Side-chain substitutions in a minibinder against a Halobacteriales acetyltransferase

The starting design is a helical minibinder of 72 residues, set against a RimJ/RimL family protein N-acetyltransferase from Halobacteriales. All structures and binding changes here come from a computational model that assesses predicted interfaces; none is measured.

Target sequence: MPGATFLEGDRVDLCTIETEDAEFLTEALNDPEVRVPLGIAEPQNETQHEEWIEEEVSSDDGFNLLVVAGDEPIGVINSNWMSERHGHAVMSAWIASDAHGQGYGTDATTTFIDFLIGERRMETVRAEAFAFNEKSNAMLQSIGMERVGTIPNWAFVDGEHHDSHIYAVTADQWRNRD

Starting binder: MDPEGKSAKELLRILENQIHDFSRDEVYQIAKVFKRPGRKEPDADELAERVQAALVRNGFASVFHRLFGPPF

The binder's second helix forms salt bridges with target Glu42, Glu55, Glu56 and Asp61. Its third helix rests against target Trp81 and Trp154, and its fourth against Trp52 and Trp81. The tail ends in Phe72, which sits among target residues including Met91, Ala127 and Leu140. Every substitution is in the binder, and each mutant is compared with the baseline, the best design so far.

1. If Arg39→Gln is introduced, binding is predicted to weaken. Arg39, in helix 2, has no stable contact with the target, and the mutant cannot be placed reliably, so the contacts do not explain the loss. The starting design remains the baseline.

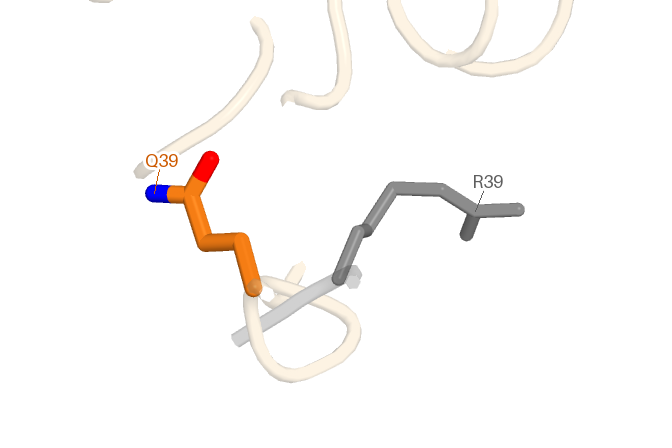
Arg39→Gln overlaid on the earlier pose, with the old side chain gray and the new one orange; target residues, blue in close-ups, are too distant to appear here. These views use one predicted model apiece and draw its polar contacts as dashes; the text follows the consensus of the predictions, so the two can differ.

2. With Arg24→Leu, Phe34→Asn, Gln52→Arg and Leu67→Val in place, predicted binding falls. Leucine cannot reproduce the salt bridge from Arg24 to target Glu42, while the other three original residues only graze the target. The mutant's pose is uncertain, leaving the cause open, and the set is dropped.

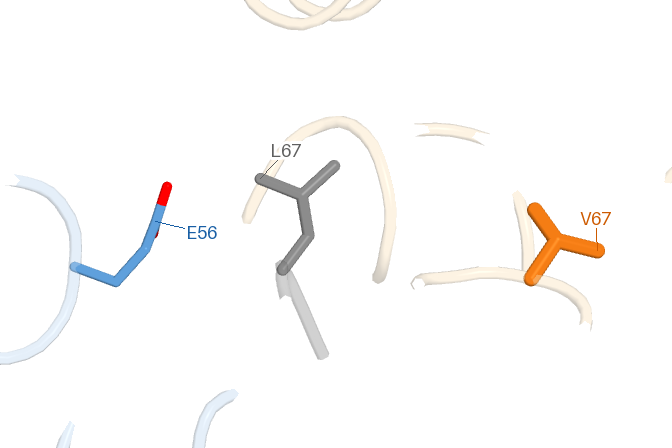
Leu67→Val overlaid on the earlier pose, beside target Glu56.

3. The predicted effect of Ala48→Tyr is a large improvement over the baseline. From helix 3, alanine packs only against target Trp81, whereas tyrosine also reaches Val90 and Arg126. The broad ring probably covers a stretch of the target's strands that a methyl group leaves bare. Binder Phe34 and Val51 also settle against target Trp81, and binder Lys32 gains a salt bridge to target Glu56. This mutant becomes the baseline.

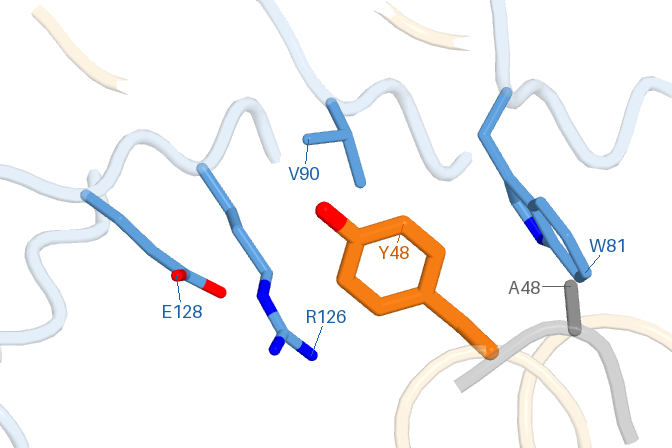
Ala48→Tyr with target Trp81, Val90, Arg126 and Glu128, the old binder overlaid on the new pose.

4. As for Phe72→His, modelled binding suffers. The terminal residue keeps its backbone hydrogen bond with target Glu128 and its packing against Ser92, Ala93 and Leu140, but loses target Met91, Thr109, Ala127, Asn133 and Met139. The smaller, more polar ring appears to fill this largely hydrophobic pocket less well. Phe72 stays.

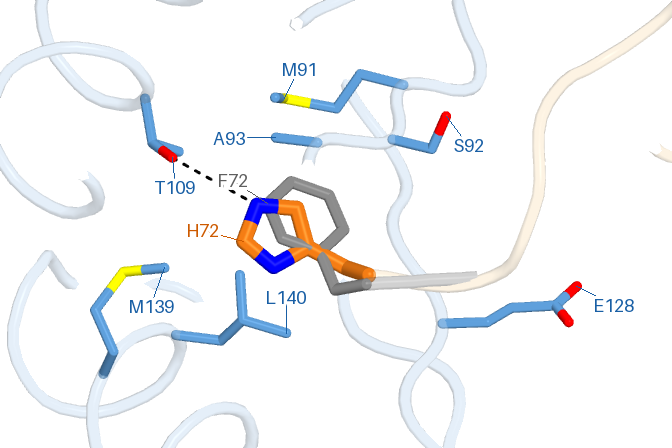
Phe72→His among target Met91, Ser92, Ala93, Thr109, Glu128, Met139 and Leu140.

5. Against the baseline, the combination of Pro37→Lys, Arg39→Gln, Pro42→Asp and Gln52→Ser is predicted to bind far better. Where Arg39 had no lasting contact, Gln39 hydrogen-bonds to the backbone of target Asp61 and Met82 and lies against Trp81. Loop residue 42 trades a backbone hydrogen bond to target Arg85 for one to His86, and now packs against Arg85. Ser52 keeps glutamine's contact with target Trp154 but loses its hydrogen bond to Glu128. Binder position 37 remains unengaged, Ala44 gains packing and a backbone hydrogen bond with target Trp81, and binder Val51 loses its packing there. Arg39→Gln alone was unfavorable in the starting design, so context may matter, and no single substitution can take the credit. All four enter the baseline.

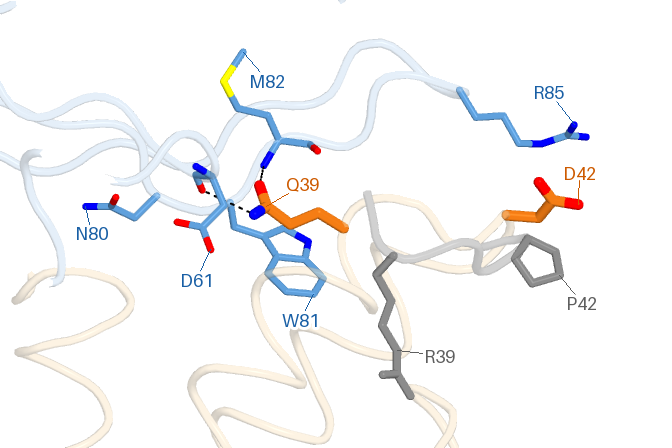
Arg39→Gln and Pro42→Asp with target Asp61, Trp81, Met82 and Arg85, the old binder overlaid on the new pose.

6. If Asp42→Glu, Ala44→Met, Ala53→Glu and Phe68→Gln are introduced, binding is expected to weaken greatly. In helix 4, Gln68 gives up phenylalanine's packing against target Trp81 for hydrogen bonds to Asn80 and Trp81 and contact with Val90. Binder Met44 touches more of the target but loses the backbone hydrogen bond to its Trp81. Glu42 no longer packs against target Arg85, while Glu53 now rests on target Trp154. Lost aromatic packing is one possible cause, and the baseline stands.

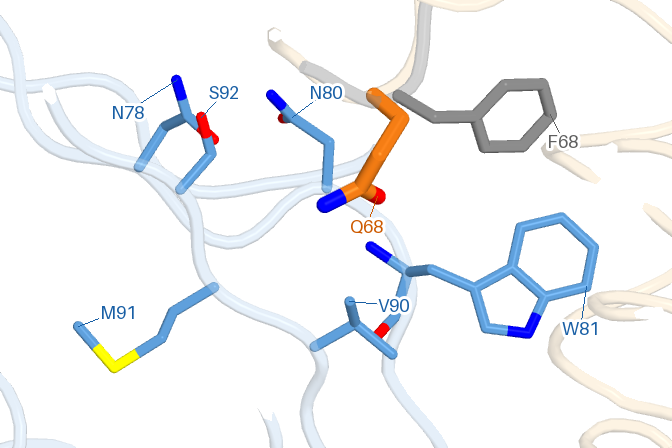
Phe68→Gln near target Asn80, Trp81 and Val90.

7. With Leu47→Lys, Val56→Leu, Arg57→Lys and Phe68→Lys in place, computed binding falls sharply. Positions 56 and 57 still lie against target Trp154. Lys47 loses leucine's faint contact with target Trp81, and Lys68 leaves that ring to hydrogen-bond with target Ser92. Charged side chains may be poor replacements for hydrophobic ones around this tryptophan. None of the four is kept.

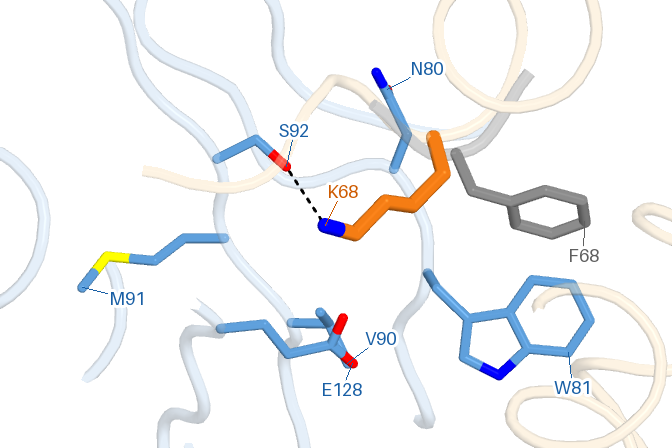
Phe68→Lys near target Trp81, Val90 and Ser92.

8. The modelled effect of Leu67→Ala is binding comparable to the baseline. Both side chains only brush target Glu56 and Asn80 from helix 4, suggesting that leucine's bulk adds little. The salt bridge from binder Lys32 to target Glu56 disappears without evident cost. The baseline keeps Leu67.

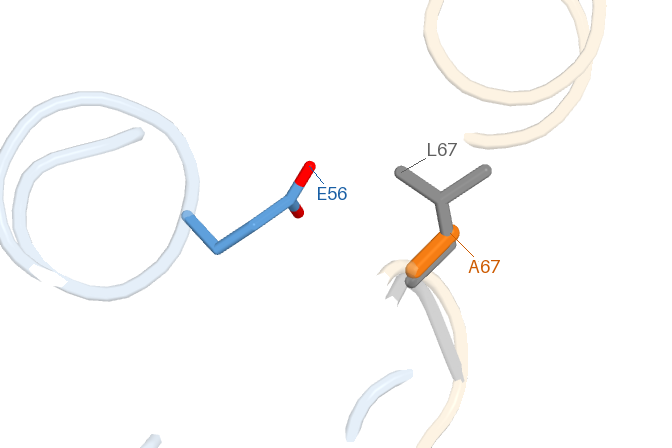
Leu67→Ala beside target Glu56.

9. In the case of Arg57→Ile, predicted binding suffers. Arginine, in helix 3, lies against target Trp154, which isoleucine scarcely reaches. Binder Ser52 also loses its packing on that ring, and binder Arg24 its salt bridge to target Glu42. A long, positively charged side chain probably suits the aromatic surface better than a short, branched one, consistent with lysine holding the contact in mutant 7. Arg57 stays.

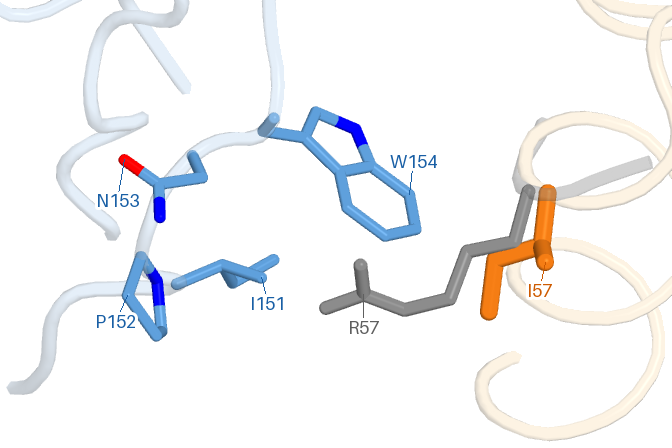
Arg57→Ile with target Ile151, Pro152, Asn153 and Trp154.

10. Compared with the baseline, the mutant carrying Gln39→Trp, Tyr48→Ile, Glu49→Asp and Phe68→Thr is predicted to bind far worse. It replaces three residues that touch target Trp81 and shortens Glu49, the salt-bridge partner of target Arg126. Disruption of this patch is plausible, but without a dependable pose the new contacts are unknown. The set is discarded.

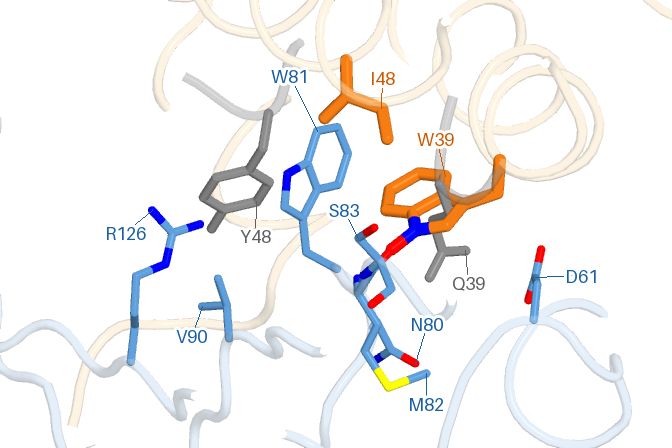
Gln39→Trp and Tyr48→Ile with target Asp61, Trp81, Met82, Val90 and Arg126.

11. If Arg66→Trp is introduced, binding is predicted to stay about the same. This helix 4 position keeps its packing and backbone hydrogen bond with target Trp52 and adds contacts with target Gln44, Gln48 and His49. Covering these polar residues apparently brings little net benefit, and Arg66 is retained.

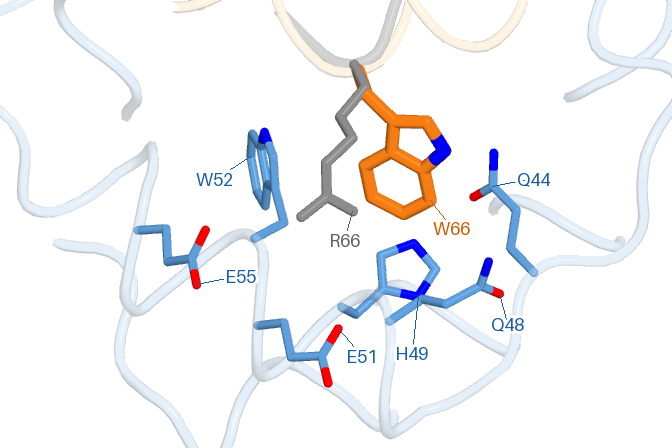
Arg66→Trp with target Gln44, Gln48, His49 and Trp52.

12. With Lys32→Arg, Gln39→Arg, Asp42→Pro and His65→Phe in place, modelled binding falls steeply. Arg32 touches target Glu56 without the former salt bridge. Arg39 gains a salt bridge to target Asp61 but lacks glutamine's hydrogen bonds to the target backbone. Pro42 loses target Arg85 and only skims His86, and binder Tyr28 loses its hydrogen bond to target Glu56. These losses seem to outweigh the new packing of Phe65 against target Gly39 and Phe130. The baseline is unchanged.

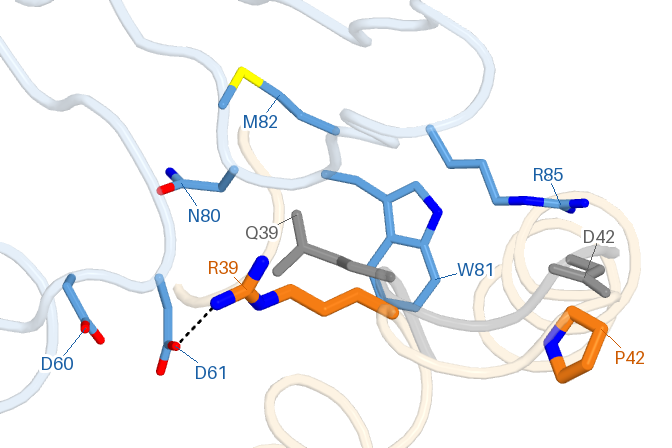
Gln39→Arg and Asp42→Pro with target Asp61, Trp81, Met82 and Arg85.

13. The computed effect of Lys32→Asn is reduced binding. A neutral hydrogen bond replaces the salt bridge from helix 2 to target Glu56, and binder Lys35 stops packing against target Asp61. Lysine's charge and reach may suit this acidic patch, although mutant 8 shows that losing the bridge need not be costly in itself. Lys32 stays.

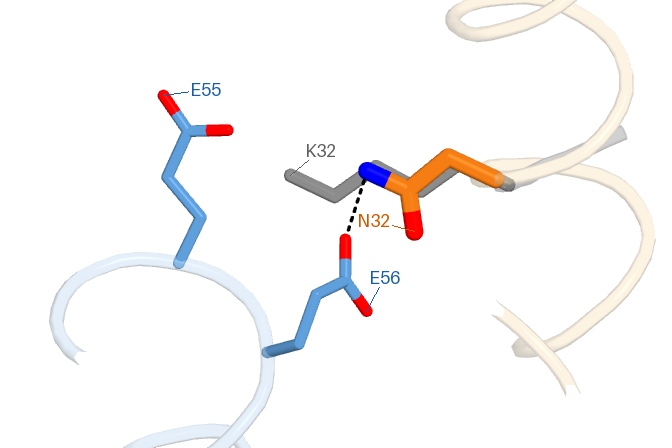
Lys32→Asn beside target Glu55 and Glu56.

14. As for Asp21→Ser, Arg24→Lys, Asp45→His and Ala53→Glu, predicted binding is essentially unaffected. Lys24 preserves the salt bridge to target Glu42, position 21 stays off the interface, and position 53 still only grazes target Trp154. His45 loses aspartate's hydrogen bond and packing with target His88, and binder Arg66 its packing on target Trp52, so these contacts may be minor or compensated. The set is not adopted.

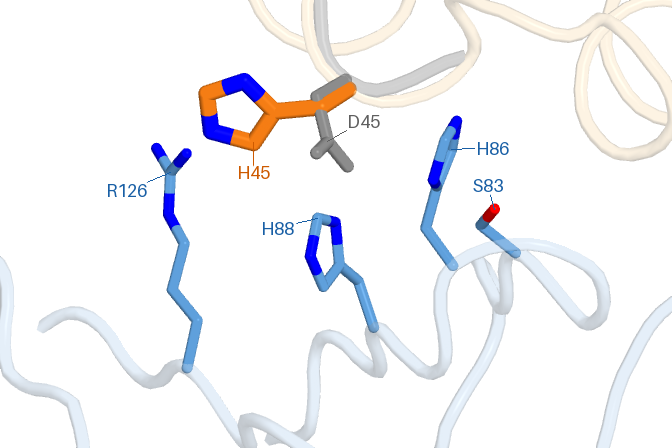
Asp45→His with target Ser83, His86, His88 and Arg126.

15. Relative to the baseline, Gly69→Asp is predicted to bind worse. Glycine hardly meets the target, whereas aspartate hydrogen-bonds to target Asn78 and the backbone of Asn80 and Trp81, and packs against nearby residues. However, binder Pro70 and Pro71 both lose target Leu38, and binder Glu49 approaches the like charge of target Glu128. A charged side chain in this loop may displace the tail at a cost the new bonds cannot repay. Gly69 stays.

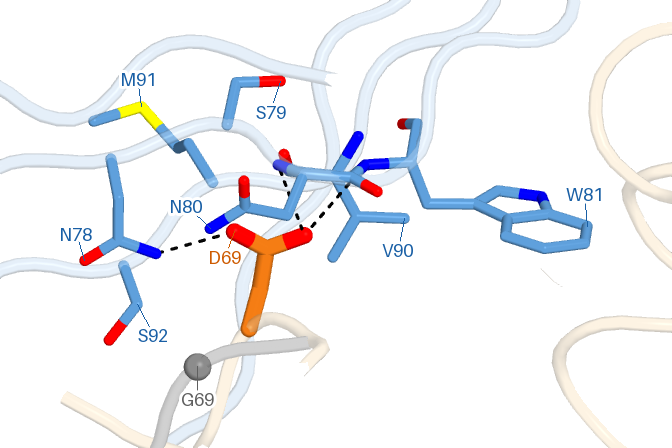
Gly69→Asp among target Asn78, Ser79, Asn80, Trp81, Val90 and Met91.

16. If Phe34→Ile, Leu47→Val, Tyr48→Leu and Pro70→Ile are introduced, binding is expected to weaken greatly. Contact with target Trp81 fades at position 34 and grows at 47, while Leu48 keeps it but misses target Val90 and Arg126. Ile70 exchanges proline's contacts with target Leu38 and Ser92 for Val90 and Glu128. The result fits the value of tyrosine seen in mutant 3, though any of the four may contribute. None is kept.

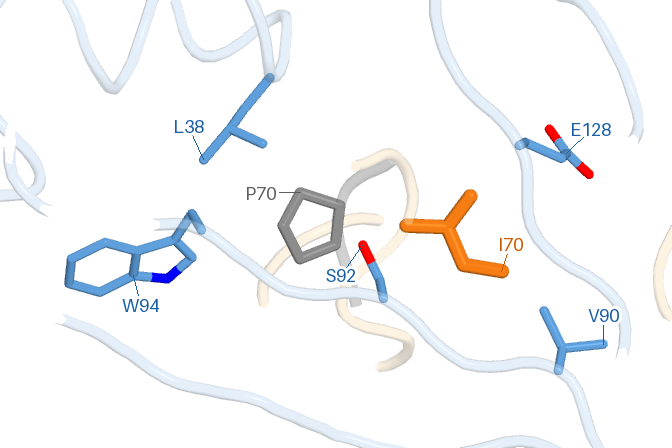
Pro70→Ile with target Leu38, Val90, Ser92, Trp94 and Glu128.

17. With Leu67→Asn in place, computed binding falls. Asparagine, like leucine, makes only glancing contact with target Glu56 and Asn80. The salt bridge from binder Lys32 to target Glu56 gives way to simple packing, but the tolerated alanine also broke that bridge, so the contacts do not explain the difference. Leu67 stays.

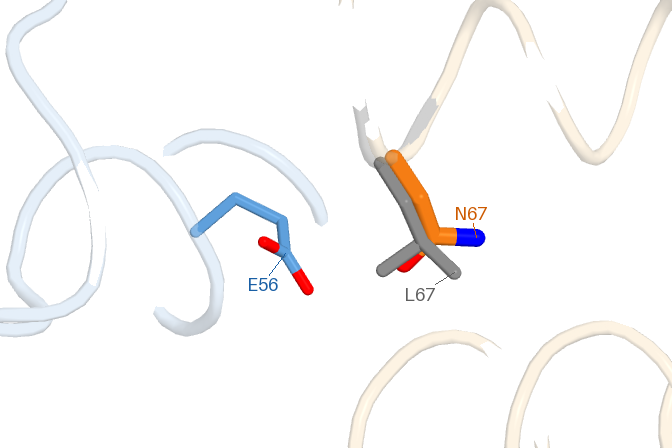
Leu67→Asn beside target Glu56.

18. Against the baseline, the combination of Tyr28→Gln, Phe34→Tyr, Asp42→Ser and Arg66→Leu is predicted to bind far worse. Gln28 loses tyrosine's hydrogen bond and packing with target Glu56, and Ser42 no longer packs against target Arg85. Positions 34 and 66 keep their contacts, which points toward 28 and 42 without isolating either. The set is dropped.

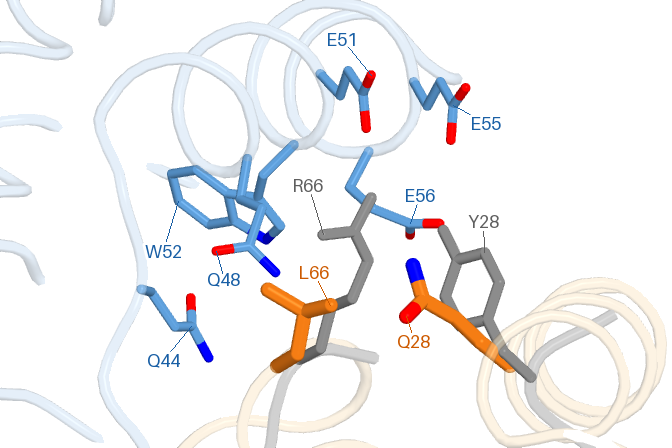
Arg66→Leu and Tyr28→Gln with target Gln48, Trp52, Glu55 and Glu56.

The best design overall is mutant 5, which is predicted to bind far better than the start and has a confidently modelled interface. It carries Pro37→Lys, Arg39→Gln, Pro42→Asp, Ala48→Tyr and Gln52→Ser.

Final binder: MDPEGKSAKELLRILENQIHDFSRDEVYQIAKVFKRKGQKEDDADELYERVSAALVRNGFASVFHRLFGPPF

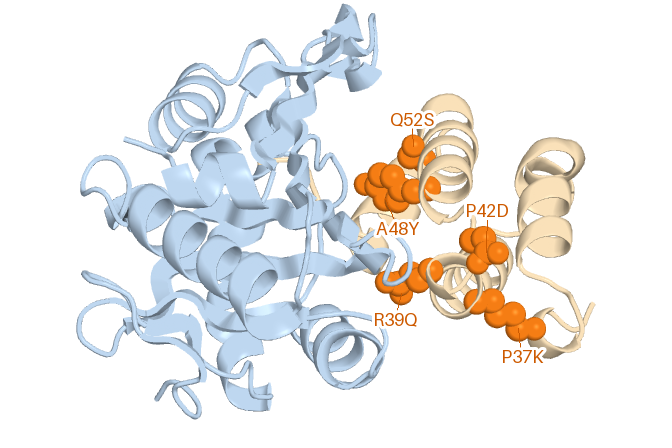
The final complex, with the target pale blue, the binder pale orange and the side chains that differ from the start as orange spheres.

The predictions favor a binder that surrounds target Trp81 and fills the hydrophobic pocket by target Met91 and Leu140. Single substitutions give the clearest support for binder Tyr48 across the target's strands, Phe72 in the pocket, Arg57 against target Trp154, Lys32 facing target Glu56, and glycine at position 69. Grouped substitutions suggest, less firmly, aromatic residues at binder positions 28, 34 and 68, glutamine at 39 to reach the target backbone, aspartate at 42 and proline at 70.

The predictions disfavor shrinking the aromatic side chains at binder positions 48 and 72, putting short neutral residues at 32 or 57, and introducing asparagine at 67 or aspartate at 69. Tryptophan at 66 and alanine at 67 are each tolerated. Extra contacts alone do not ensure better predicted binding, especially where they disturb packing already in place.